Student: The target is a BRCT domain-containing protein from Legionella.

Target sequence: MVRFHLPAQKPYHTLDALEFSEKTFHLLGNFRSCKTKKEFGERIENLGGKIRGEGQTKNLNFKNTDYFVVGDNHYKEGQNGNKISRVDSYNSRHAPQEQIPKISESHCNELMEKYLQLKPK

Starting binder: SLRRRLRRYFDDDDTDVILKVADVVENELGLSITSPAGRATITRLLRDQFFPDEHIENVLVIAAQ

Here is the predicted structure of the unmutated complex.
């Protein structure tokens, strides 16, 4: 049997700021800053975002996803790694301005904190 | 079954995509998934779903088992 390996993960995108309202975030992997992926998703929903990657929305939808967020507690091979590889494959076929940003959990938390400091009324 | 073999490496969602592609190739296009033409068509359709080439090669190997 041929050994099956995932391609190396591509670097995360970094953003200066992020408008959460009415954006769709697809959550991948396991999260460190929350007990569950669901809890992390609720934080984004409280800012007006929409969540994929939980329950019935685990399938990738490149037409209906604005950001991918990868949990800091998961770099491992396996089924989650396969989805990250498809995200990287999608982005590799697109110019930078057409890519769907893939951000780390840590960076997403930084962006949420920044957003809350600047949050309009 | 092919599903069981694929599920060792892919989740249910990705496995469903792969099986749909295999079904199209076999039942709509009439190509054996182990023939050169069937393999080429699977490759093209999986690329269109943004599977990296390494994953596609794995699928073709699994399908031949």
């Amino acid at each position: 049997m041929v050994r099956f390996h995932l391609p190396a993960q591509k670097p995360y995108h970094t953003l200066d700021a992020l408008e959460f309202s009415e954006k769709t975030f697809h959550l991948l992997g396991n999260f460190r800053s929350c007990k569950t992926k669901k809890e992390f998703g609720e934080r984004i929903e409280n800012l007006g975002g929409k969540i994929r990657g939980e329950g019935q929305t685990k399938n990738l939808n490149f037409k209906n996803t604005d950001y991918f967020v990868v949990g800091d507690n998961h770099y491992k091979e396996g089924q989650n790694g396969n989805k990250i590889s498809r995200v990287d494959s999608y982005n590799s076929r697109h110019a930078p301005q057409e890519q769907i940003p893939k951000i780390s959990e840590s960076h997403c938390n930084e962006l949420m904190e920044k957003y809350l400091q600047l949050k309009p009324k | 079954s092919l599903r069981r073999r694929l599920r060792r490496y892919f989740d249910d969602d990705d496995t469903d995509v792969i099986l749909k592609v295999a079904d199209v190739v076999e039942n709509e296009l009439g190509l054996s998934i182990t023939s050169p033409a069937g393999r080429a068509t699977i490759t093209r359709l999986l690329r269109d779903q943004f599977f990296p080439d390494e994953h596609i090669e794995n699928v073709l190997v699994i399908a031949a088992q």

Tutor: Nothing here is measured in a lab; every structure and every effect is a computed prediction.

Student: The binder's Gln49, in helix 3, makes a backbone hydrogen bond with the target's Arg86. Does Gln49Glu hurt or help binding?

Tutor: It is predicted to help. Glu49 keeps that bond and adds a salt bridge to Arg86, while the binder's Phe10 gains a backbone hydrogen bond to the target's Gln79. A negative charge on a side chain of similar size likely suits the positive arginine. This mutant becomes the incumbent, the design to beat.

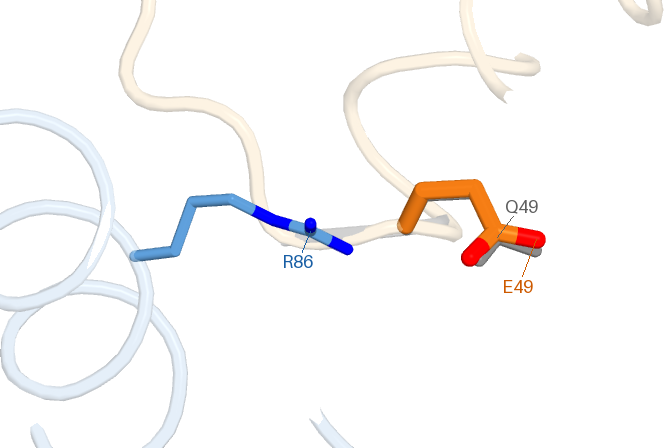
Gln49Glu beside the target's Arg86, with the old side chain gray, the new one orange and target residues blue. Here and below, any dashes link polar atoms that lie close in one sampled model; the text goes by what most predictions agree on, which may be fewer bonds.

Student: The binder's loop residue Asp11 rests against the target's Gln79 and forms a salt bridge with its Lys83. Arg47, in binder helix 3, has a backbone hydrogen bond to the target's Arg93. What do Asp11Gln and Arg47Tyr together do to affinity?

Tutor: They lower predicted affinity sharply, leaving no reliable placement for the binder. Losing the charge that pairs with Lys83 may matter, but either edit could be responsible.

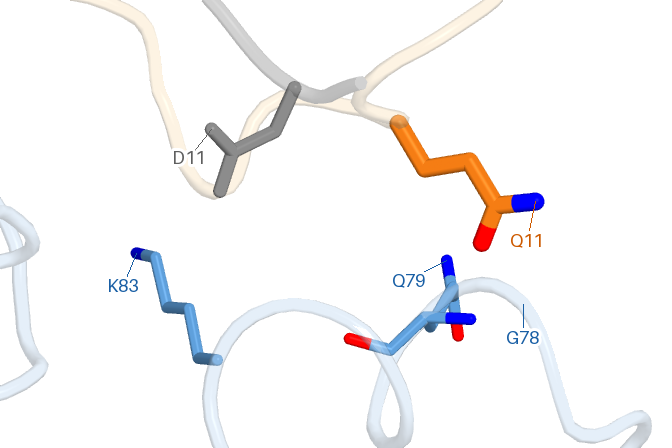
Asp11Gln with the target's Gly78, Gln79 and Lys83.

Student: Glu54, in binder helix 4, only grazes the target's His5 and Pro7. True or false: Glu54Val strengthens binding.

Tutor: False; predicted binding gets much weaker, and the pose becomes uncertain. Such light contacts don't explain that, though valine's branching near the backbone may unsettle the helix.

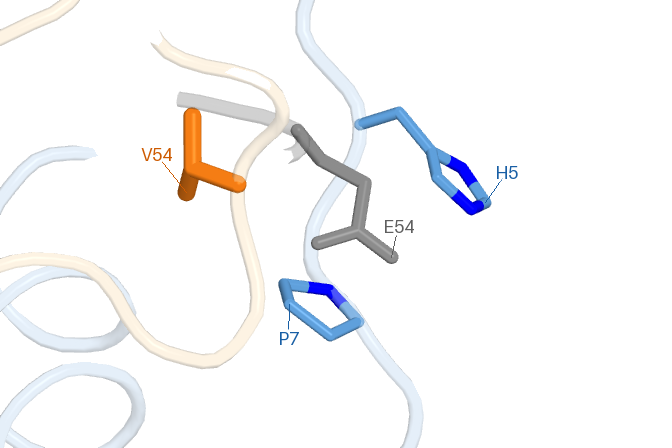
Glu54Val laid onto the incumbent's pose, near the target's His5 and Pro7.

Student: Back to the binder's Arg47 and its backbone bond with the target's Arg93. Is Arg47Ile a stronger binder, a weaker one or no change?

Tutor: A far weaker binder, by prediction, with no dependable pose. Isoleucine could in principle keep a backbone bond, so arginine's side chain may contribute something the contacts don't show.

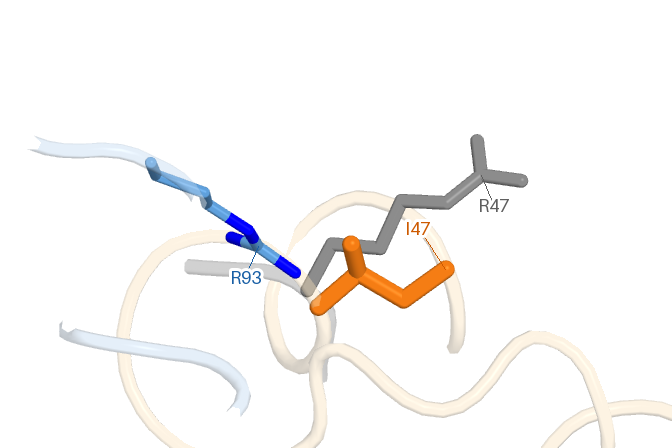
Arg47Ile laid onto the incumbent's pose, beside the target's Arg93.

Student: The binder's loop residue Phe50 nestles among the target's Phe62, Tyr90, Arg93 and His94, with a backbone hydrogen bond to Ser89. Could Phe50Ile weaken the interaction?

Tutor: Yes, it is expected to weaken it greatly, and no convincing complex emerges. Isoleucine is hydrophobic too, but probably cannot replace a broad, flat ring in this largely aromatic pocket.

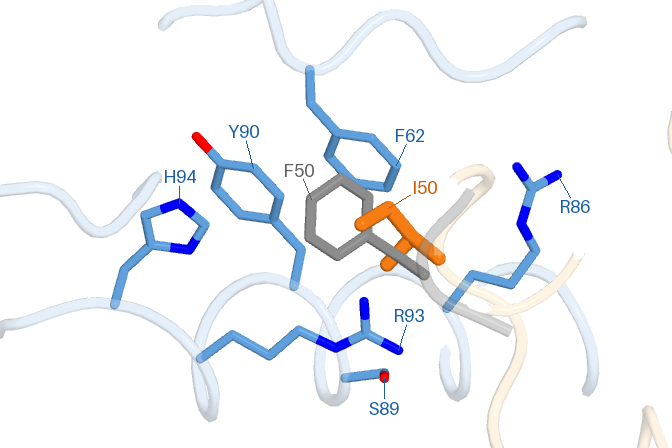
Phe50Ile amid the target's Phe62, Arg86, Ser89, Tyr90, Arg93 and His94.

Student: In binder helix 2, Asp13 leans on the target's Asn59, while Val17 has no lasting target contact. Should I expect Asp13Thr with Val17Thr to boost binding?

Tutor: Yes, a boost is predicted. Thr13 fits against the target's Lys58 and Asn59 and hydrogen-bonds to its Lys83, and the binder's Asp12 gains a salt bridge to Lys58. Threonine offers both a methyl for packing and a hydroxyl for bonding, which may suit this spot. Thr17 makes no steady contact, but the credit can't be divided. Both edits join the incumbent.

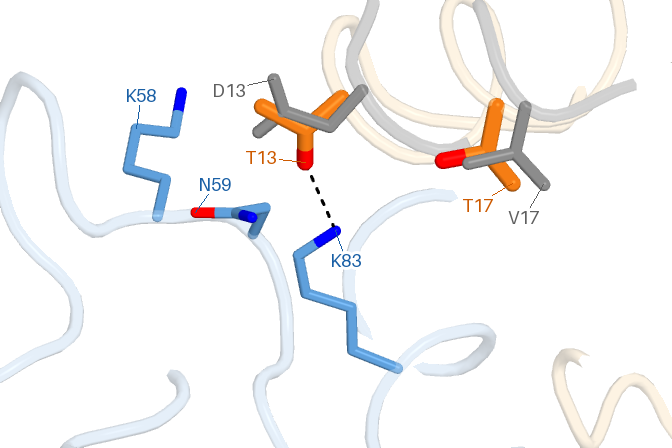
Asp13Thr and Val17Thr, with the target's Lys58, Asn59 and Lys83.

Student: Ala22, also in binder helix 2, makes no consistent contact with the target. Does Ala22Leu hurt or help?

Tutor: It helps predicted binding and is carried forward. Leu22 also stays off the target, yet the binder's Glu54 now packs against the target's His5, and its His55 against the target's Phe4. Perhaps leucine improves packing within the binder and so positions helix 4.

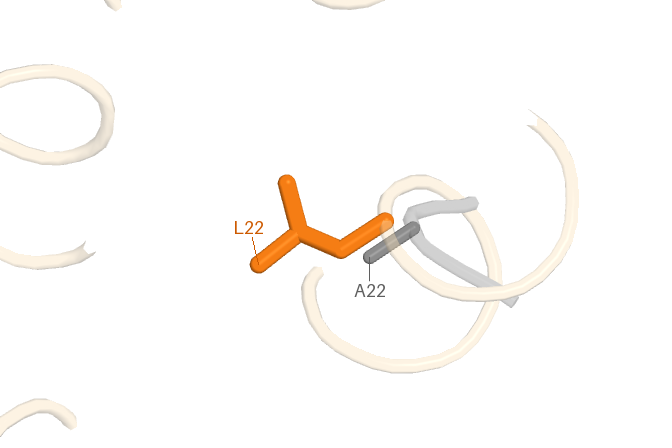
Ala22Leu, with no target residue close enough to be drawn.

Student: Arg7, in binder helix 1, has a backbone hydrogen bond to the target's Gln79, and the binder's Phe50 fills the aromatic pocket. What do Arg7Gln and Phe50Gly do to affinity?

Tutor: Computed affinity falls steeply. Gln7 just brushes the target's Met1, and Gly50 only skims the pocket. The binder's Tyr9 and Phe10 lose their hold on the target's Asn82, and its Asp12 loses the bridge to Lys58. The binder's Asp53 gains a salt bridge to the target's Arg93, but Arg47 now lies near that same positive charge. The emptied pocket is a plausible cause, though the edits aren't separated.

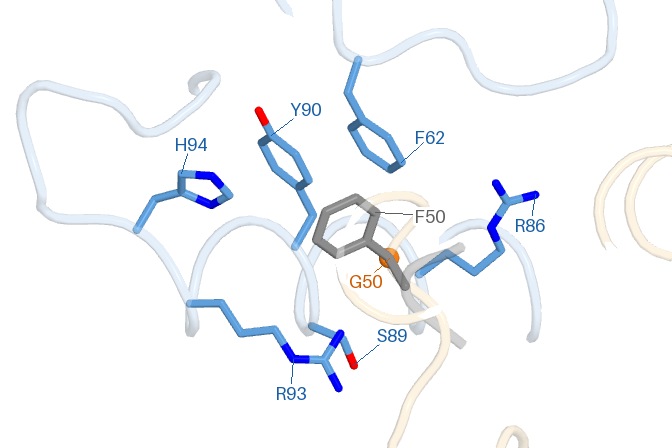
Phe50Gly amid the target's Phe62, Arg86, Ser89, Tyr90, Arg93 and His94.

Student: The binder's Asp11 touches the target's Gln79 and Lys83, and its loop residue Phe51 lies against the target's Arg86. True or false: Asp11Glu with Phe51Met strengthens binding.

Tutor: False; modelled binding is far weaker, with no trustworthy pose. Glutamate keeps the charge but is longer, and methionine stays hydrophobic but has no ring. Either change could spoil the fit.

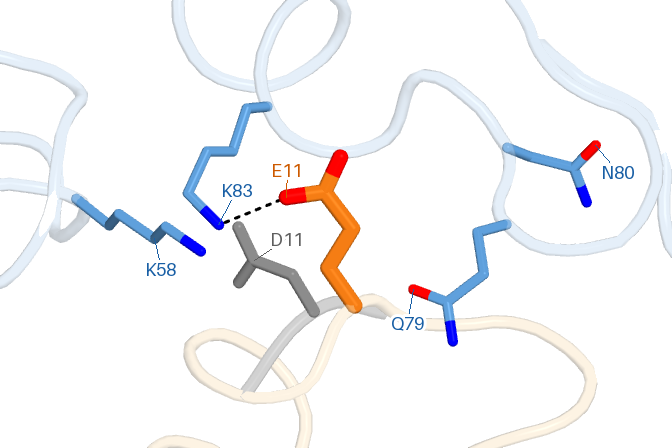
Asp11Glu with the target's Lys58, Gln79, Asn80 and Lys83.

Student: The binder's Phe50 touches the target's Arg93 along with the pocket's rings. Where does Phe50Glu belong: stronger, weaker or no change?

Tutor: Much weaker, as predicted, and the binder finds no settled position. Any attraction to Arg93 apparently cannot repay losing the ring and putting a charge among aromatic side chains.

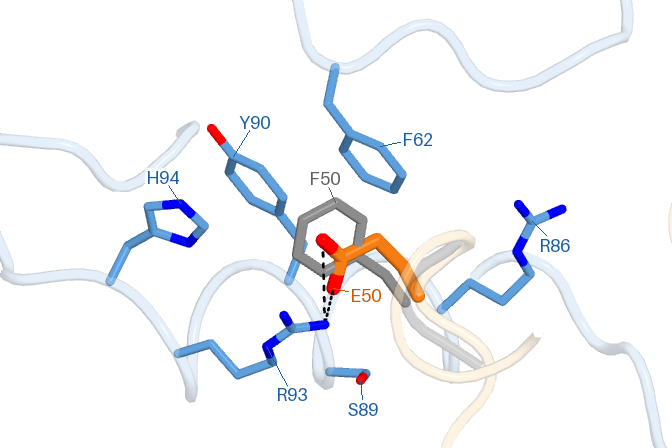
Phe50Glu amid the target's Phe62, Arg86, Ser89, Tyr90, Arg93 and His94.

Student: Could Phe50Arg, putting the opposite charge in that pocket, weaken the interaction?

Tutor: Yes, severe weakening is expected, again without a credible pose. Arginine can stack on rings, but the target's Arg93 may repel it. The common thread at this position seems to be the missing phenyl ring.

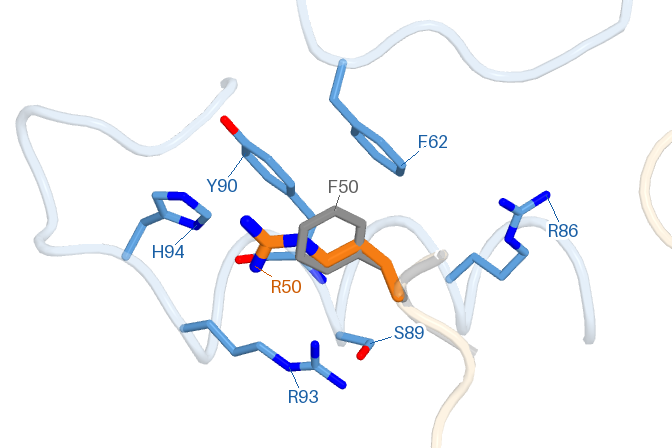
Phe50Arg laid onto the incumbent's pose, amid the target's Phe62, Arg86, Ser89, Tyr90, Arg93 and His94.

Student: Asp48, in binder helix 3, has only glancing contact with the target's Arg93. Should I expect Asp48Gly to boost binding?

Tutor: No, a decline is predicted. Gly48 grazes Arg93 just as lightly, so the contacts don't explain it. Glycine may loosen the helix, or the negative charge may be useful near this positive surface.

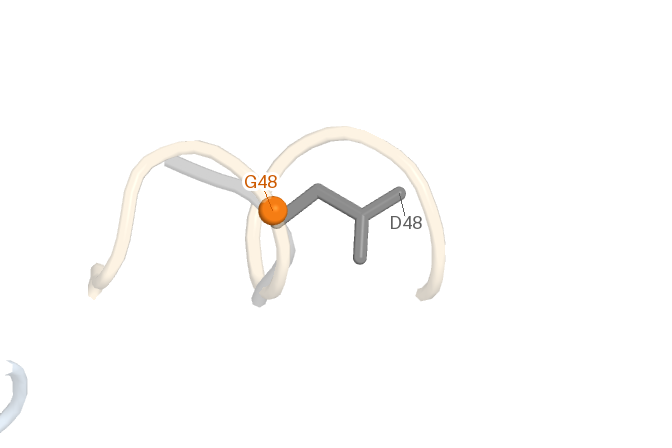
Asp48Gly, with no target residue near enough to be drawn.

Student: The binder's loop residue Phe10 packs against the target's Phe4 and Asn82, with a backbone hydrogen bond to Gln79. Does Phe10Ser hurt or help?

Tutor: It hurts predicted binding. Ser10 hardly reaches Gln79 and Asn82. The binder's Pro52, Glu54 and His55 lose their packing on the target's Arg86, His5 and Phe4, respectively, and the binder's Arg47 sits close to the like-charged Arg93. The large ring probably supports the surrounding interface.

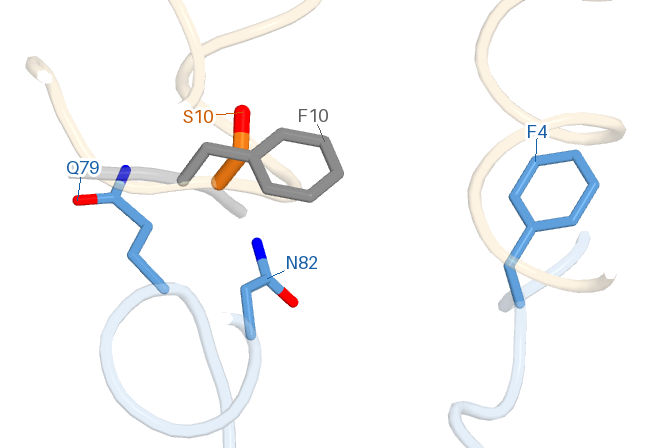
Phe10Ser with the target's Phe4, Gln79 and Asn82.

Student: The binder's Thr13 sits against the target's Lys58 and Asn59 and hydrogen-bonds to Lys83. What does Thr13Ile do to affinity?

Tutor: It lowers predicted affinity drastically, and the placement becomes unreliable. Isoleucine is branched like threonine but larger and nonpolar. Both aspartate and threonine can offer Lys83 an oxygen, so this site likely wants something small and polar.

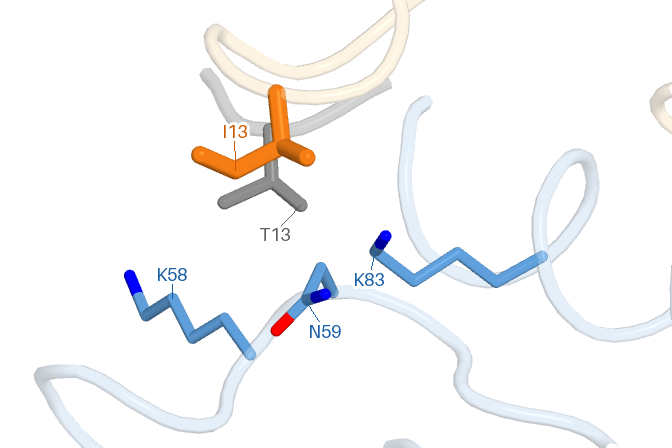
Thr13Ile with the target's Lys58, Asn59 and Lys83.

Student: The binder's Phe51 lies against the target's Arg86. True or false: Phe51Leu alone strengthens binding.

Tutor: False; computed binding weakens greatly. Leu51 still touches Arg86, but the binder's neighbouring Pro52 no longer packs there. An aromatic face can attract arginine's positive charge, which neither leucine nor methionine does, and the ring may also shape the loop.

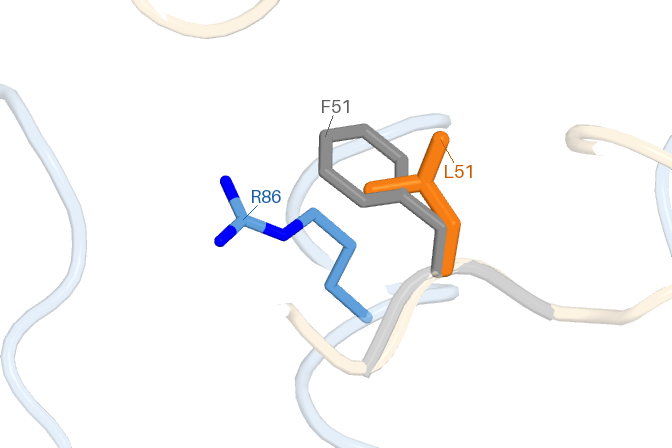
Phe51Leu beside the target's Arg86.

Student: The binder's Asp11 rests on the target's Gln79 and pairs with Lys83. Does Asp11Ile give a stronger binder, a weaker one or no change?

Tutor: A much weaker one is predicted, with no clear pose. Isoleucine cannot form the salt bridge and brings a greasy group into polar surroundings. Aspartate's short reach may matter too, though the glutamate and glutamine mutants each carry another edit.

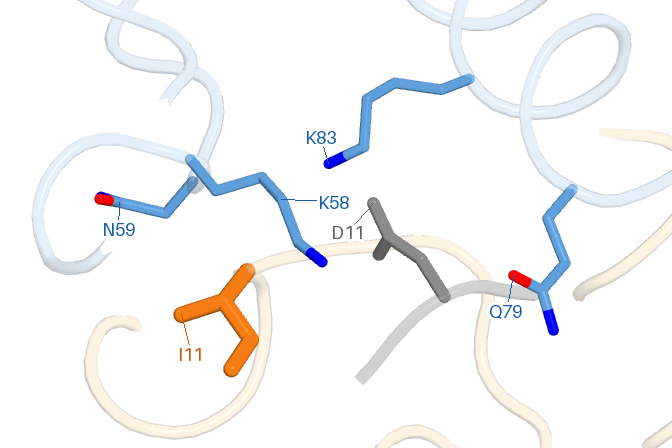
Asp11Ile laid onto the incumbent's pose, with the target's Lys58, Asn59, Gln79 and Lys83.

Student: The binder's Arg47 meets the target's Arg93 through a backbone hydrogen bond. Could Arg47Ala weaken the interaction?

Tutor: Yes, a large loss is predicted, even though Ala47 keeps that bond. The contacts leave this unexplained. Since mutants with isoleucine or tyrosine here also fare badly, arginine may help hold the binder's own shape.

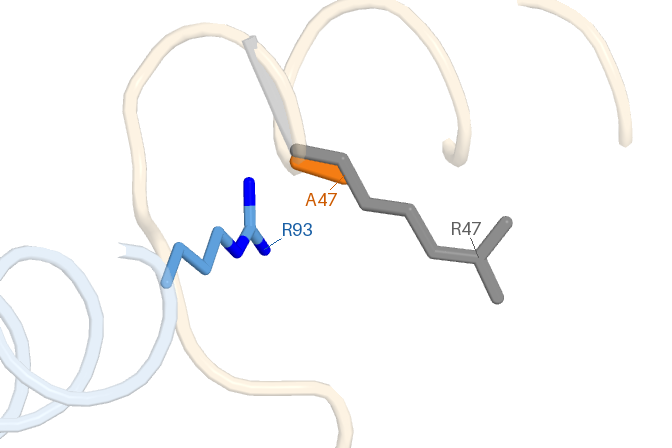
Arg47Ala beside the target's Arg93.

Student: Which design is best overall?

Tutor: The incumbent, carrying Gln49Glu, Asp13Thr, Val17Thr and Ala22Leu. It is predicted to bind far better than the starting design, with a confidently modelled interface.

Final binder: SLRRRLRRYFDDTDTDTILKVLDVVENELGLSITSPAGRATITRLLRDEFFPDEHIENVLVIAAQ

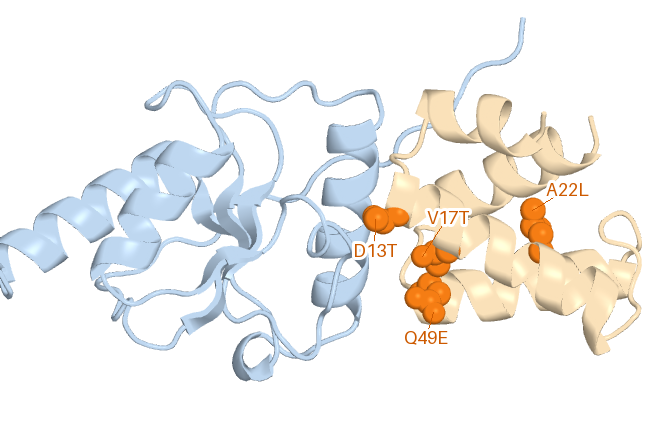
The whole final complex, with the target pale blue, the binder pale orange and side chains that differ from the start as orange spheres.

Student: So what does this target want from a binder?

Tutor: The predictions favor aromatic anchors alongside acidic and small polar side chains. The binder's Phe50 fills the pocket formed by the target's Phe62, Tyr90, Arg93 and His94. Its Phe51 lies against the target's Arg86, and its Phe10 against Phe4 and Asn82, where the binder's Tyr9 and His55 also sit.

The target's positive residues are met by the binder's acids: Asp12 at Lys58, Asp11 and Asp14 at Lys83, and Asp14 and Glu49 at Arg86. Binder position 13 appears to suit a small polar residue such as threonine, and leucine is favored at 22, away from the target.

The predictions argue against trading those phenylalanines for the nonaromatic residues tried, or putting isoleucine at binder positions 11 and 13. They also favor keeping the binder's Arg47, Asp48 and Glu54, whose replacement costs more than their modest contacts would suggest.